The target is an RNA-binding S4 domain-containing protein from Acetobacteraceae. The site is a set of strands and loops, with a positively charged patch beside a more hydrophobic surface.

Target: MNKPTSQQEGPDEAQLDQLPDQLPEQRLDVWFYNARLAKTRALTAKLAGSGKVRLNGRRLTKAHAKVRPGDVLTFPAPGNSREAKVLVWRVRACVERRGPAKLAQRLYAALPPNPS

Starting minibinder: EIEKTKKEIKEIAEGKSKKIFDLALDKANKLEDKIEKAKKEGKKEELERLLKIAETELSMLESKLRENKNVKNPGALYFFIMIKRDILKRGRQ

Backbone model:
């Protein structure tokens, strides 16, 4: 049995500073796209400008609003599901370009939608 | 406004339950926009009227969300409750 490689420095926690081309802030619609919330910029722009996203508790009405690491986003999950679902994401990083799903998962932390 | 909201809720209850959460958020946003406009313009009587309407409509929508089996996840209901509280609190400030 092969000894597992150490995961103390996993990409989600120890290696955020290793993400390529990090930005101090980013337009929300672009960030959603880079985080792979939806497949196209048109879909993420629609959500960002929908009036259904809250940034740190305040309603966003502009698709070009900016987000920064540490910001908390609360919004309805996109898709065709019959079940209403709300996501709470804390922004971990902003990156210049959309990458693979593994990189996209590093851009946010999923928080519980109902505070304890 | 209240009459239209009741009609839309009735239509959703008849088989379009996945849209009730979208309806609730859209109605909350429209009421918030009207309230904030009345505040900005200093229309105190209009603001009081809008706050009464908002409390009625948002409470009605909250009750329907609480009843809807597709809003089983408490996070969606909690999110709407917090939006309702925020709108009414800011409107009264």
């Amino acid at each position: 049995m092969n000894k597992p490689t150490s995961q103390q420095e996993g990409p989600d926690e120890a290696q955020l500073d290793q993400l390529p081309d990090q930005l101090p802030e980013q337009r929300l619609d672009v960030w959603f796209y880079n985080a792979r919330l939806a497949k196209t910029r048109a879909l993420t722009a629609k959500l960002a400008g929908s009036g259904k996203v809250r940034l740190n508790g305040r309603r966003l009405t502009k698709a070009h609003a900016k987000v920064r690491p540490g910001d908390v986003l609360t919004f309805p999950a996109p898709g065709n599901s019959r079940e209403a679902k709300v996501l709470v994401w804390r922004v971990r990083a902003c990156v210049e370009r959309r990458g693979p799903a593994k990189l996209a998962q590093r851009l946010y932390a999923a928080l519980p939608p109902n505070p304890s | 406004e209240i009459e239209k909201t009741k009609k839309e809720i009735k239509e959703i209850a008849e088989g379009k339950s996945k849209k009730i959460f979208d309806l609730a958020l859209d109605k909350a946003n429209k009421l918030e926009d009207k309230i904030e406009k009345a505040k900005k313009e200093g229309k105190k009587e209009e603001l009081e009227r809008l706050l009464k309407i908002a409390e009625t409509e948002l409470s009605m929508l909250e009750s329907k969300l609480r009843e809807n089996k597709n809003v089983k996840n408490p996070g969606a209901l909690y999110f709407f409750i917090m939006i309702k509280r925020d709108i009414l609190k800011r409107g009264r400030q």

The binder meets this site with helices 2 and 4, offering carboxylates to the target's Lys52, Arg54 and Arg59 and hydrophobic side chains to its Pro76, Ala84 and Val86. All structures and outcomes here are computer predictions, not measurements.

## Variant 1: position 90

Arginine 90 to alanine on the binder: predicted binding is down versus the starting design. Arg90, in helix 4, sits near the target's Arg58, while alanine makes no steady contact. Removing a like charge ought to help, so the contacts don't explain this one.

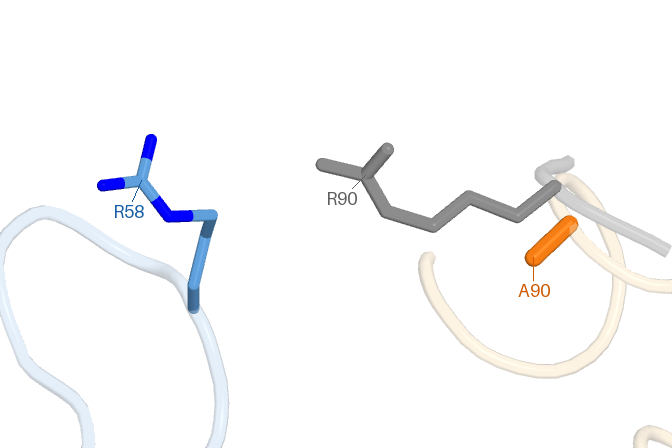
Arginine 90 to alanine near the target's Arg58, with the old side chain gray, the new one orange and target residues blue. Throughout, dashed lines are the polar contacts of just the one model drawn; the text goes by what most predictions agree on, which may be fewer bonds.

## Variant 2: position 32

What arginine in place of glutamate 32 does, basically, is sharply reduce predicted binding. Glu32, in helix 2, forms salt bridges with the target's Arg54 and Arg59. The reversed charge probably repels both, and the variant has no reliable placement on the target.

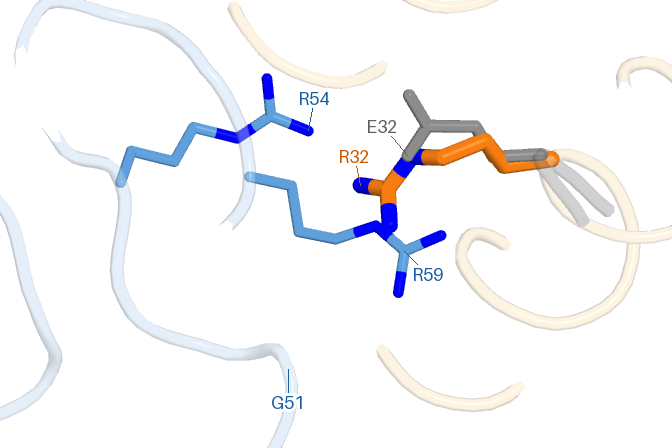
Glutamate 32 to arginine, overlaid on the earlier pose, with the target's Gly51, Arg54 and Arg59.

## Variant 3: position 61

The leucine 61 to glutamine variant, modelled with the target, is seemingly a much weaker binder. Leu61, in helix 3, has no steady target contact, yet the complex becomes uncertain. Perhaps a polar side chain here disturbs the binder's own packing.

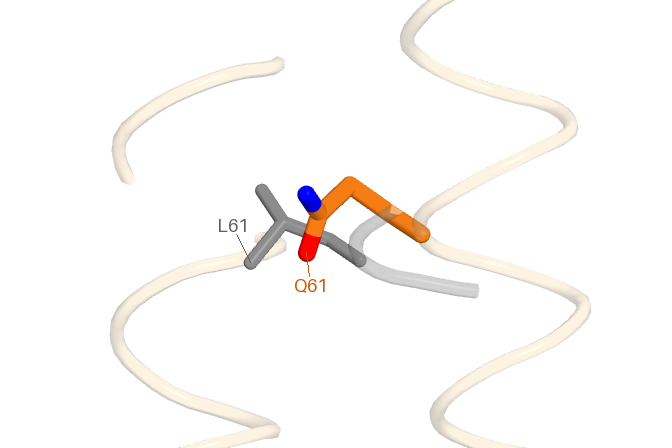
Leucine 61 to glutamine, with no target residue close enough to draw.

## Variant 4: position 25

After leucine 25 to valine, the predicted affinity is far lower. Leu25, in helix 2, rests against the target's Lys52 and Pro76, and with valine no convincing pose emerges. Valine is shorter and less comfortable in a helix, and either could matter.

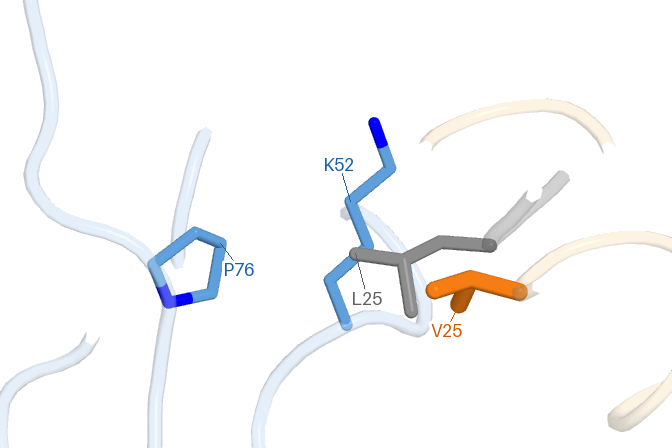
Leucine 25 to valine beside the target's Lys52 and Pro76.

## Variant 5: positions 21, 22 and 25

Phenylalanine 21 to methionine, aspartate 22 to glutamate and leucine 25 to glutamate: predicted binding is far down. In the starting design, Phe21 covers the target's Ala84 and Val86, Asp22 pairs with its Lys52, and Leu25 touches Lys52 and Pro76. The variant cannot be placed confidently. Losing a ring and putting charge into a hydrophobic contact are both plausible causes, but these helix 2 mutations can't be separated.

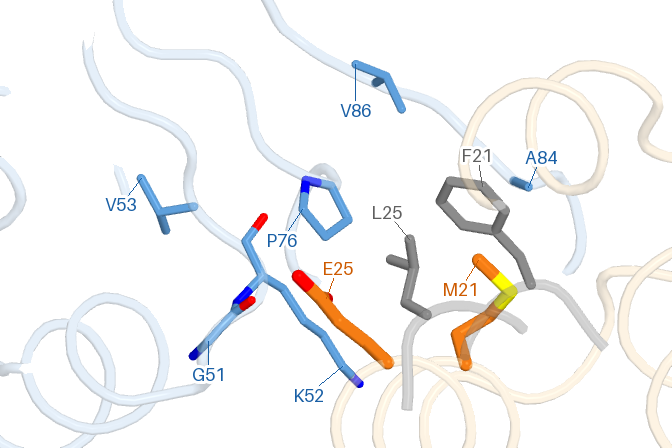
Phenylalanine 21 to methionine and leucine 25 to glutamate, overlaid on the earlier pose, near the target's Lys52, Pro76, Ala84 and Val86.

## Variant 6: position 71

Swapping valine 71 for alanine boosts predicted binding. Neither side chain at this loop position holds a steady target contact, so the effect is presumably indirect. The binder's Phe21 now reaches the target's Pro76, although its Asp26 loses a salt bridge to Lys52 and its Arg90 approaches the like-charged Arg54. This becomes the best design so far.

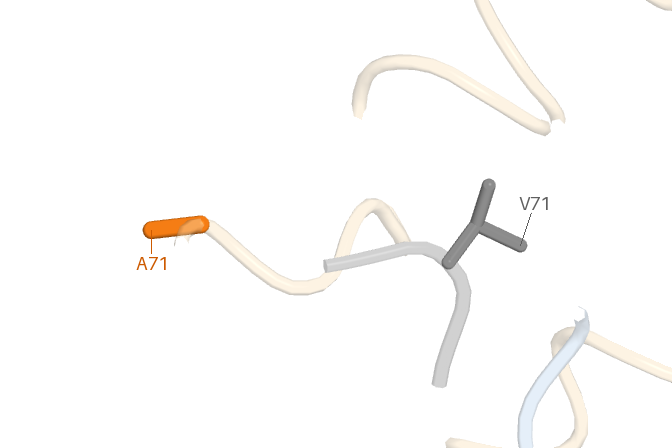
Valine 71 to alanine, with the old binder overlaid on the new pose and no target residue in range.

## Variant 7: position 27

The lysine 27 to arginine variant looks like a much weaker binder in the model than the best design so far. Neither residue at this helix 2 position steadily touches the target. The binder's Lys18 loses its packing and backbone hydrogen bond with the target's Arg82, but why such a mild swap does that is unclear.

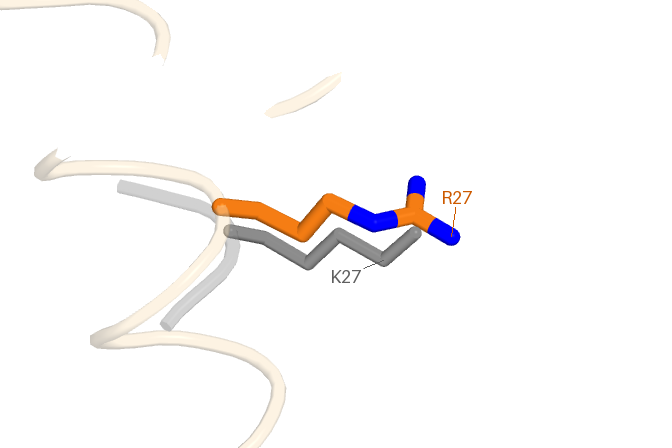
Lysine 27 to arginine, with no target residue near enough to show.

## Variant 8: position 82

After methionine 82 to glutamate, the predicted affinity is about the same. In this pose neither side chain, on helix 4, engages the target steadily, so there is apparently little to lose or gain. Methionine stays.

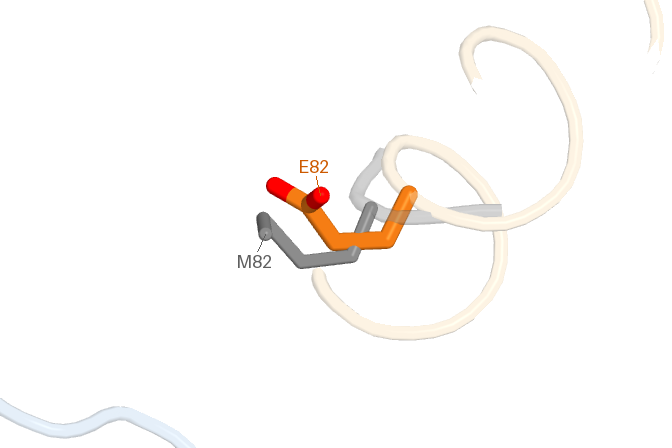
Methionine 82 to glutamate, with no target residue within drawing range.

## Variant 9: position 79

Phenylalanine 79 to tyrosine on the binder: predicted binding is up. Phe79, in helix 4, lies against the target's Arg54, Thr74 and Val86. Tyrosine keeps the last two, trades Arg54 for Pro76, and hydrogen bonds to the backbone of Lys52. Its hydroxyl likely anchors the ring while preserving hydrophobic packing.

Elsewhere, the binder's Met82 settles against Arg54 and its Asn29 gains a hydrogen bond with Arg59. At the target's Ala84, a hydrogen bond from Asn73 replaces contacts from Ser17 and Ala76. Tyr79 is carried forward with Ala71.

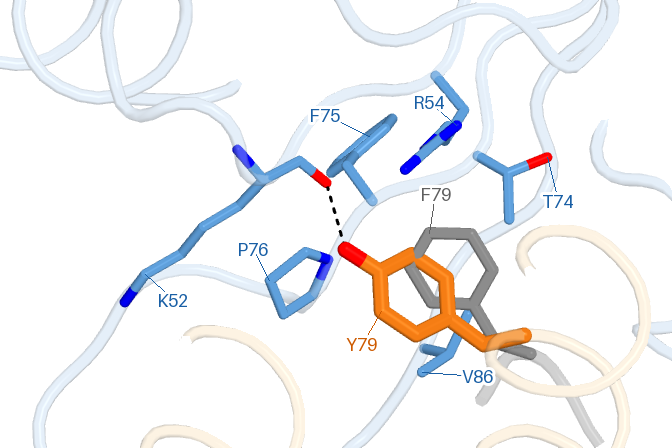
Phenylalanine 79 to tyrosine among the target's Lys52, Arg54, Thr74, Pro76 and Val86.

## Variant 10: position 32

What tyrosine in place of glutamate 32 does is reduce predicted binding. Both salt bridges go, and the ring only grazes the target's Arg59. The binder's Asn29 also loses hydrogen bonds to Gly51 and Arg59, and its Asp33 loses a salt bridge to Arg59. Extra packing by the binder's Tyr78 and Tyr79 apparently can't compensate. Together with variant 2, this suggests the position needs its negative charge.

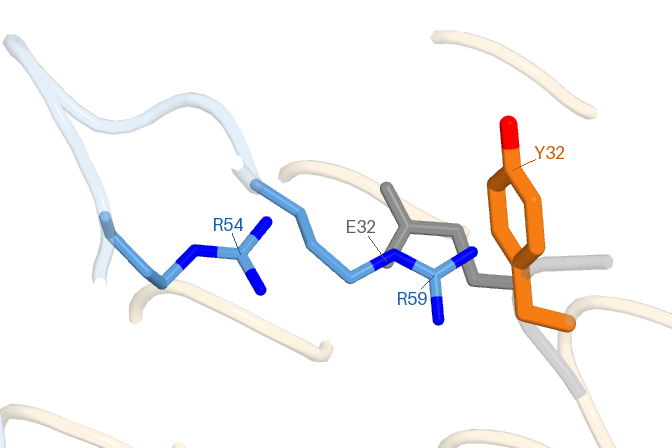
Glutamate 32 to tyrosine beside the target's Arg54 and Arg59.

## Variant 11: positions 14, 49 and 65

The variant with glutamate 14 to lysine, arginine 49 to lysine and leucine 65 to methionine is seemingly a stronger binder when modelled. Positions 14 (helix 1) and 49 (helix 3) have no steady target contact before or after. Met65, in helix 3, reaches the target's Pro115, which leucine did not. The binder's Tyr78 also picks up Thr74 and Val88, while its Asn29 loses a backbone hydrogen bond with Arg59.

Flexible methionine suits a proline ring, but no mutation is tested alone, so none can claim the gain. All three join the best design so far.

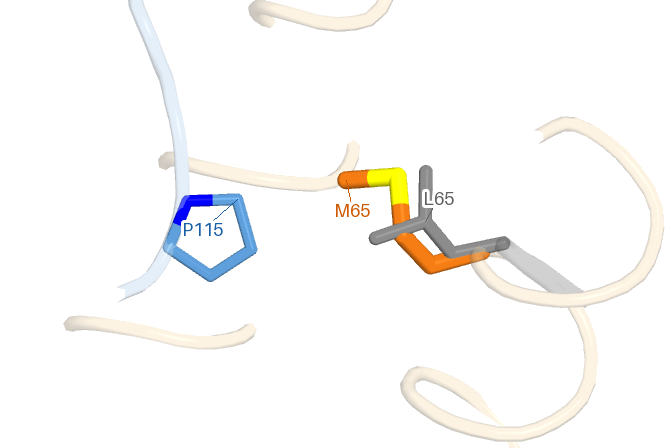
Leucine 65 to methionine next to the target's Pro115.

## Variant 12: position 82

After methionine 82 to glutamate on this newer design, the predicted affinity is lower. Met82 now lies across the target's Arg54, Gly57 and Thr74, whereas glutamate only brushes Arg54 and forms no salt bridge. The binder's Tyr79 gains contact with Arg54, seemingly not enough. The mutation that was neutral in variant 8 probably costs something here because methionine has packing to lose.

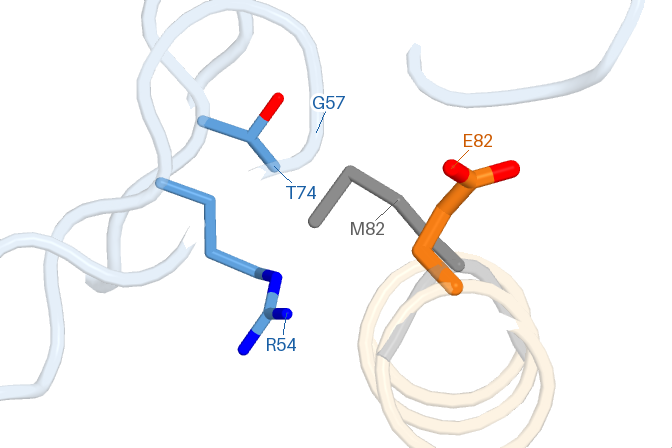
Methionine 82 to glutamate by the target's Arg54, Gly57 and Thr74.

## Variant 13: position 81

Isoleucine 81 to lysine on the binder: predicted binding is far down. Ile81, in helix 4, touches the target's Pro115, and lysine makes no steady contact. The interface shifts, gaining a few contacts but losing the salt bridges from the binder's Asp22 to Lys52 and Glu32 to Arg54, plus the backbone hydrogen bond from its Gly15 to Ala84. A charged side chain probably fits this hydrophobic spot poorly.

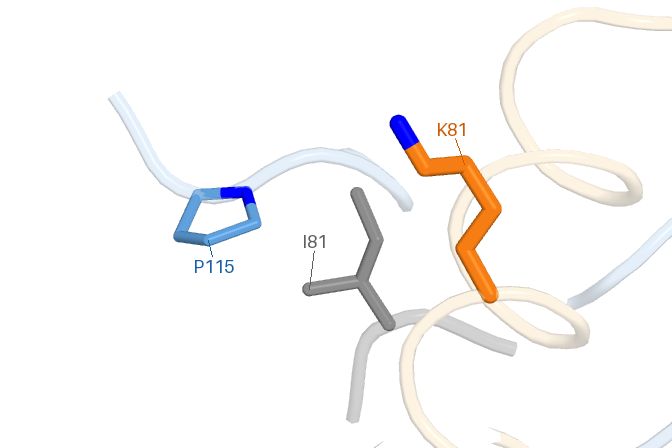
Isoleucine 81 to lysine near the target's Pro115.

## Variant 14: positions 21, 81 and 82

Combining phenylalanine 21 to leucine, isoleucine 81 to lysine and methionine 82 to glutamate greatly reduces predicted binding. Of Phe21's partners on the target, Pro76, Ala84 and Val86, leucine keeps only Ala84. Lys81 and Glu82 make no steady contacts, and the binder's Met65 leaves Pro115. Since those two mutations already hurt individually, leucine's share is unknown.

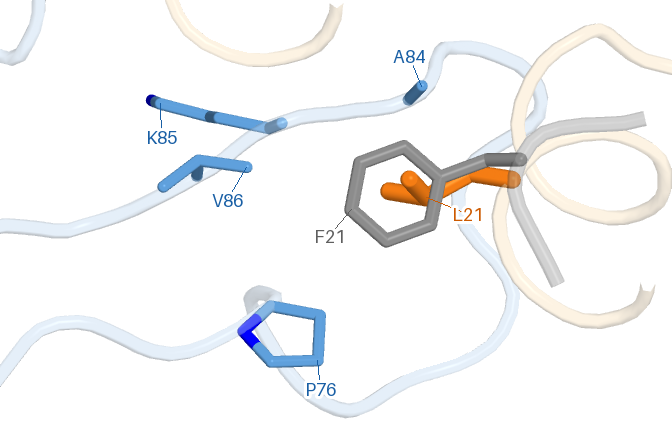
Phenylalanine 21 to leucine by the target's Pro76, Ala84, Lys85 and Val86.

## Variant 15: positions 4, 81 and 82

The variant with lysine 4 to glutamate, isoleucine 81 to lysine and methionine 82 to glutamate is modelled as a much weaker binder. Position 4, in helix 1, has no steady target contact either way. Positions 81 and 82 again lose their packing, and the binder's Met65 again loses the target's Pro115. The helix 4 mutations could well account for the drop.

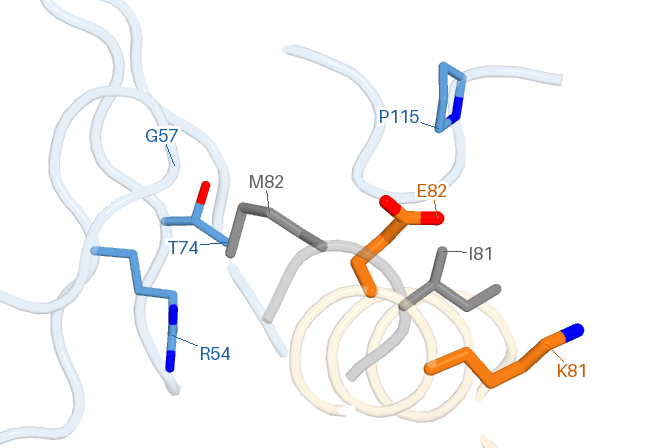
Isoleucine 81 to lysine and methionine 82 to glutamate, with the target's Arg54, Gly57, Thr74 and Pro115.

## Variant 16: positions 21, 82 and 85

After phenylalanine 21 to valine, methionine 82 to glutamine and arginine 85 to alanine, the predicted affinity is far lower. The mutations alter two well-packed side chains, along with Arg85, which only skims the target's Pro115 and Ser116. No trustworthy pose remains. Lost hydrophobic packing is a reasonable guess, though no single mutation can be blamed.

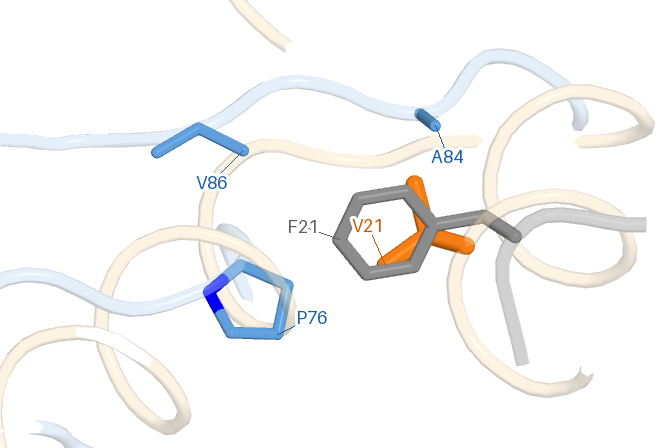
Phenylalanine 21 to valine, overlaid on the earlier pose, with the target's Pro76, Ala84 and Val86.

## What this target wants

The best design overall is variant 11, carrying Lys14, Lys49, Met65, Ala71 and Tyr79. It is predicted to bind far better than the start, with a confidently modelled interface.

Final sequence: EIEKTKKEIKEIAKGKSKKIFDLALDKANKLEDKIEKAKKEGKKEELEKLLKIAETELSMLESKMRENKNAKNPGALYYFIMIKRDILKRGRQ

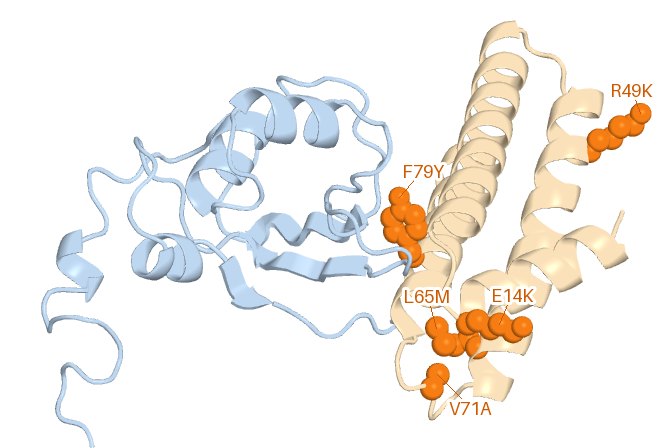
The final complex, with the target pale blue, the binder pale orange and side chains that differ from the start as orange spheres.

The predictions favor carboxylates facing the target's basic patch: Glu32 between Arg54 and Arg59, supported by Asp22 at Lys52, Asp33 at Arg59 and Asp86 at Arg54.

Alongside those, they favor substantial hydrophobic side chains on the binder. Tyr79 packs on the target's Thr74, Pro76 and Val86 while bonding to the backbone of Lys52. Leu25 rests on Lys52, Met82 spans Arg54, Gly57 and Thr74, and Met65, Tyr78 and Ile81 gather around Pro115. Phe21 covers Pro76, Ala84 and Val86, though it is only ever changed in combination.

The predictions argue against removing the negative charge at binder position 32, shortening Leu25, or putting lysine at 81 or glutamate at a well-packed 82. They also favor keeping Lys27, Leu61 and Arg90, a reminder that residues without an obvious helpful contact can still matter.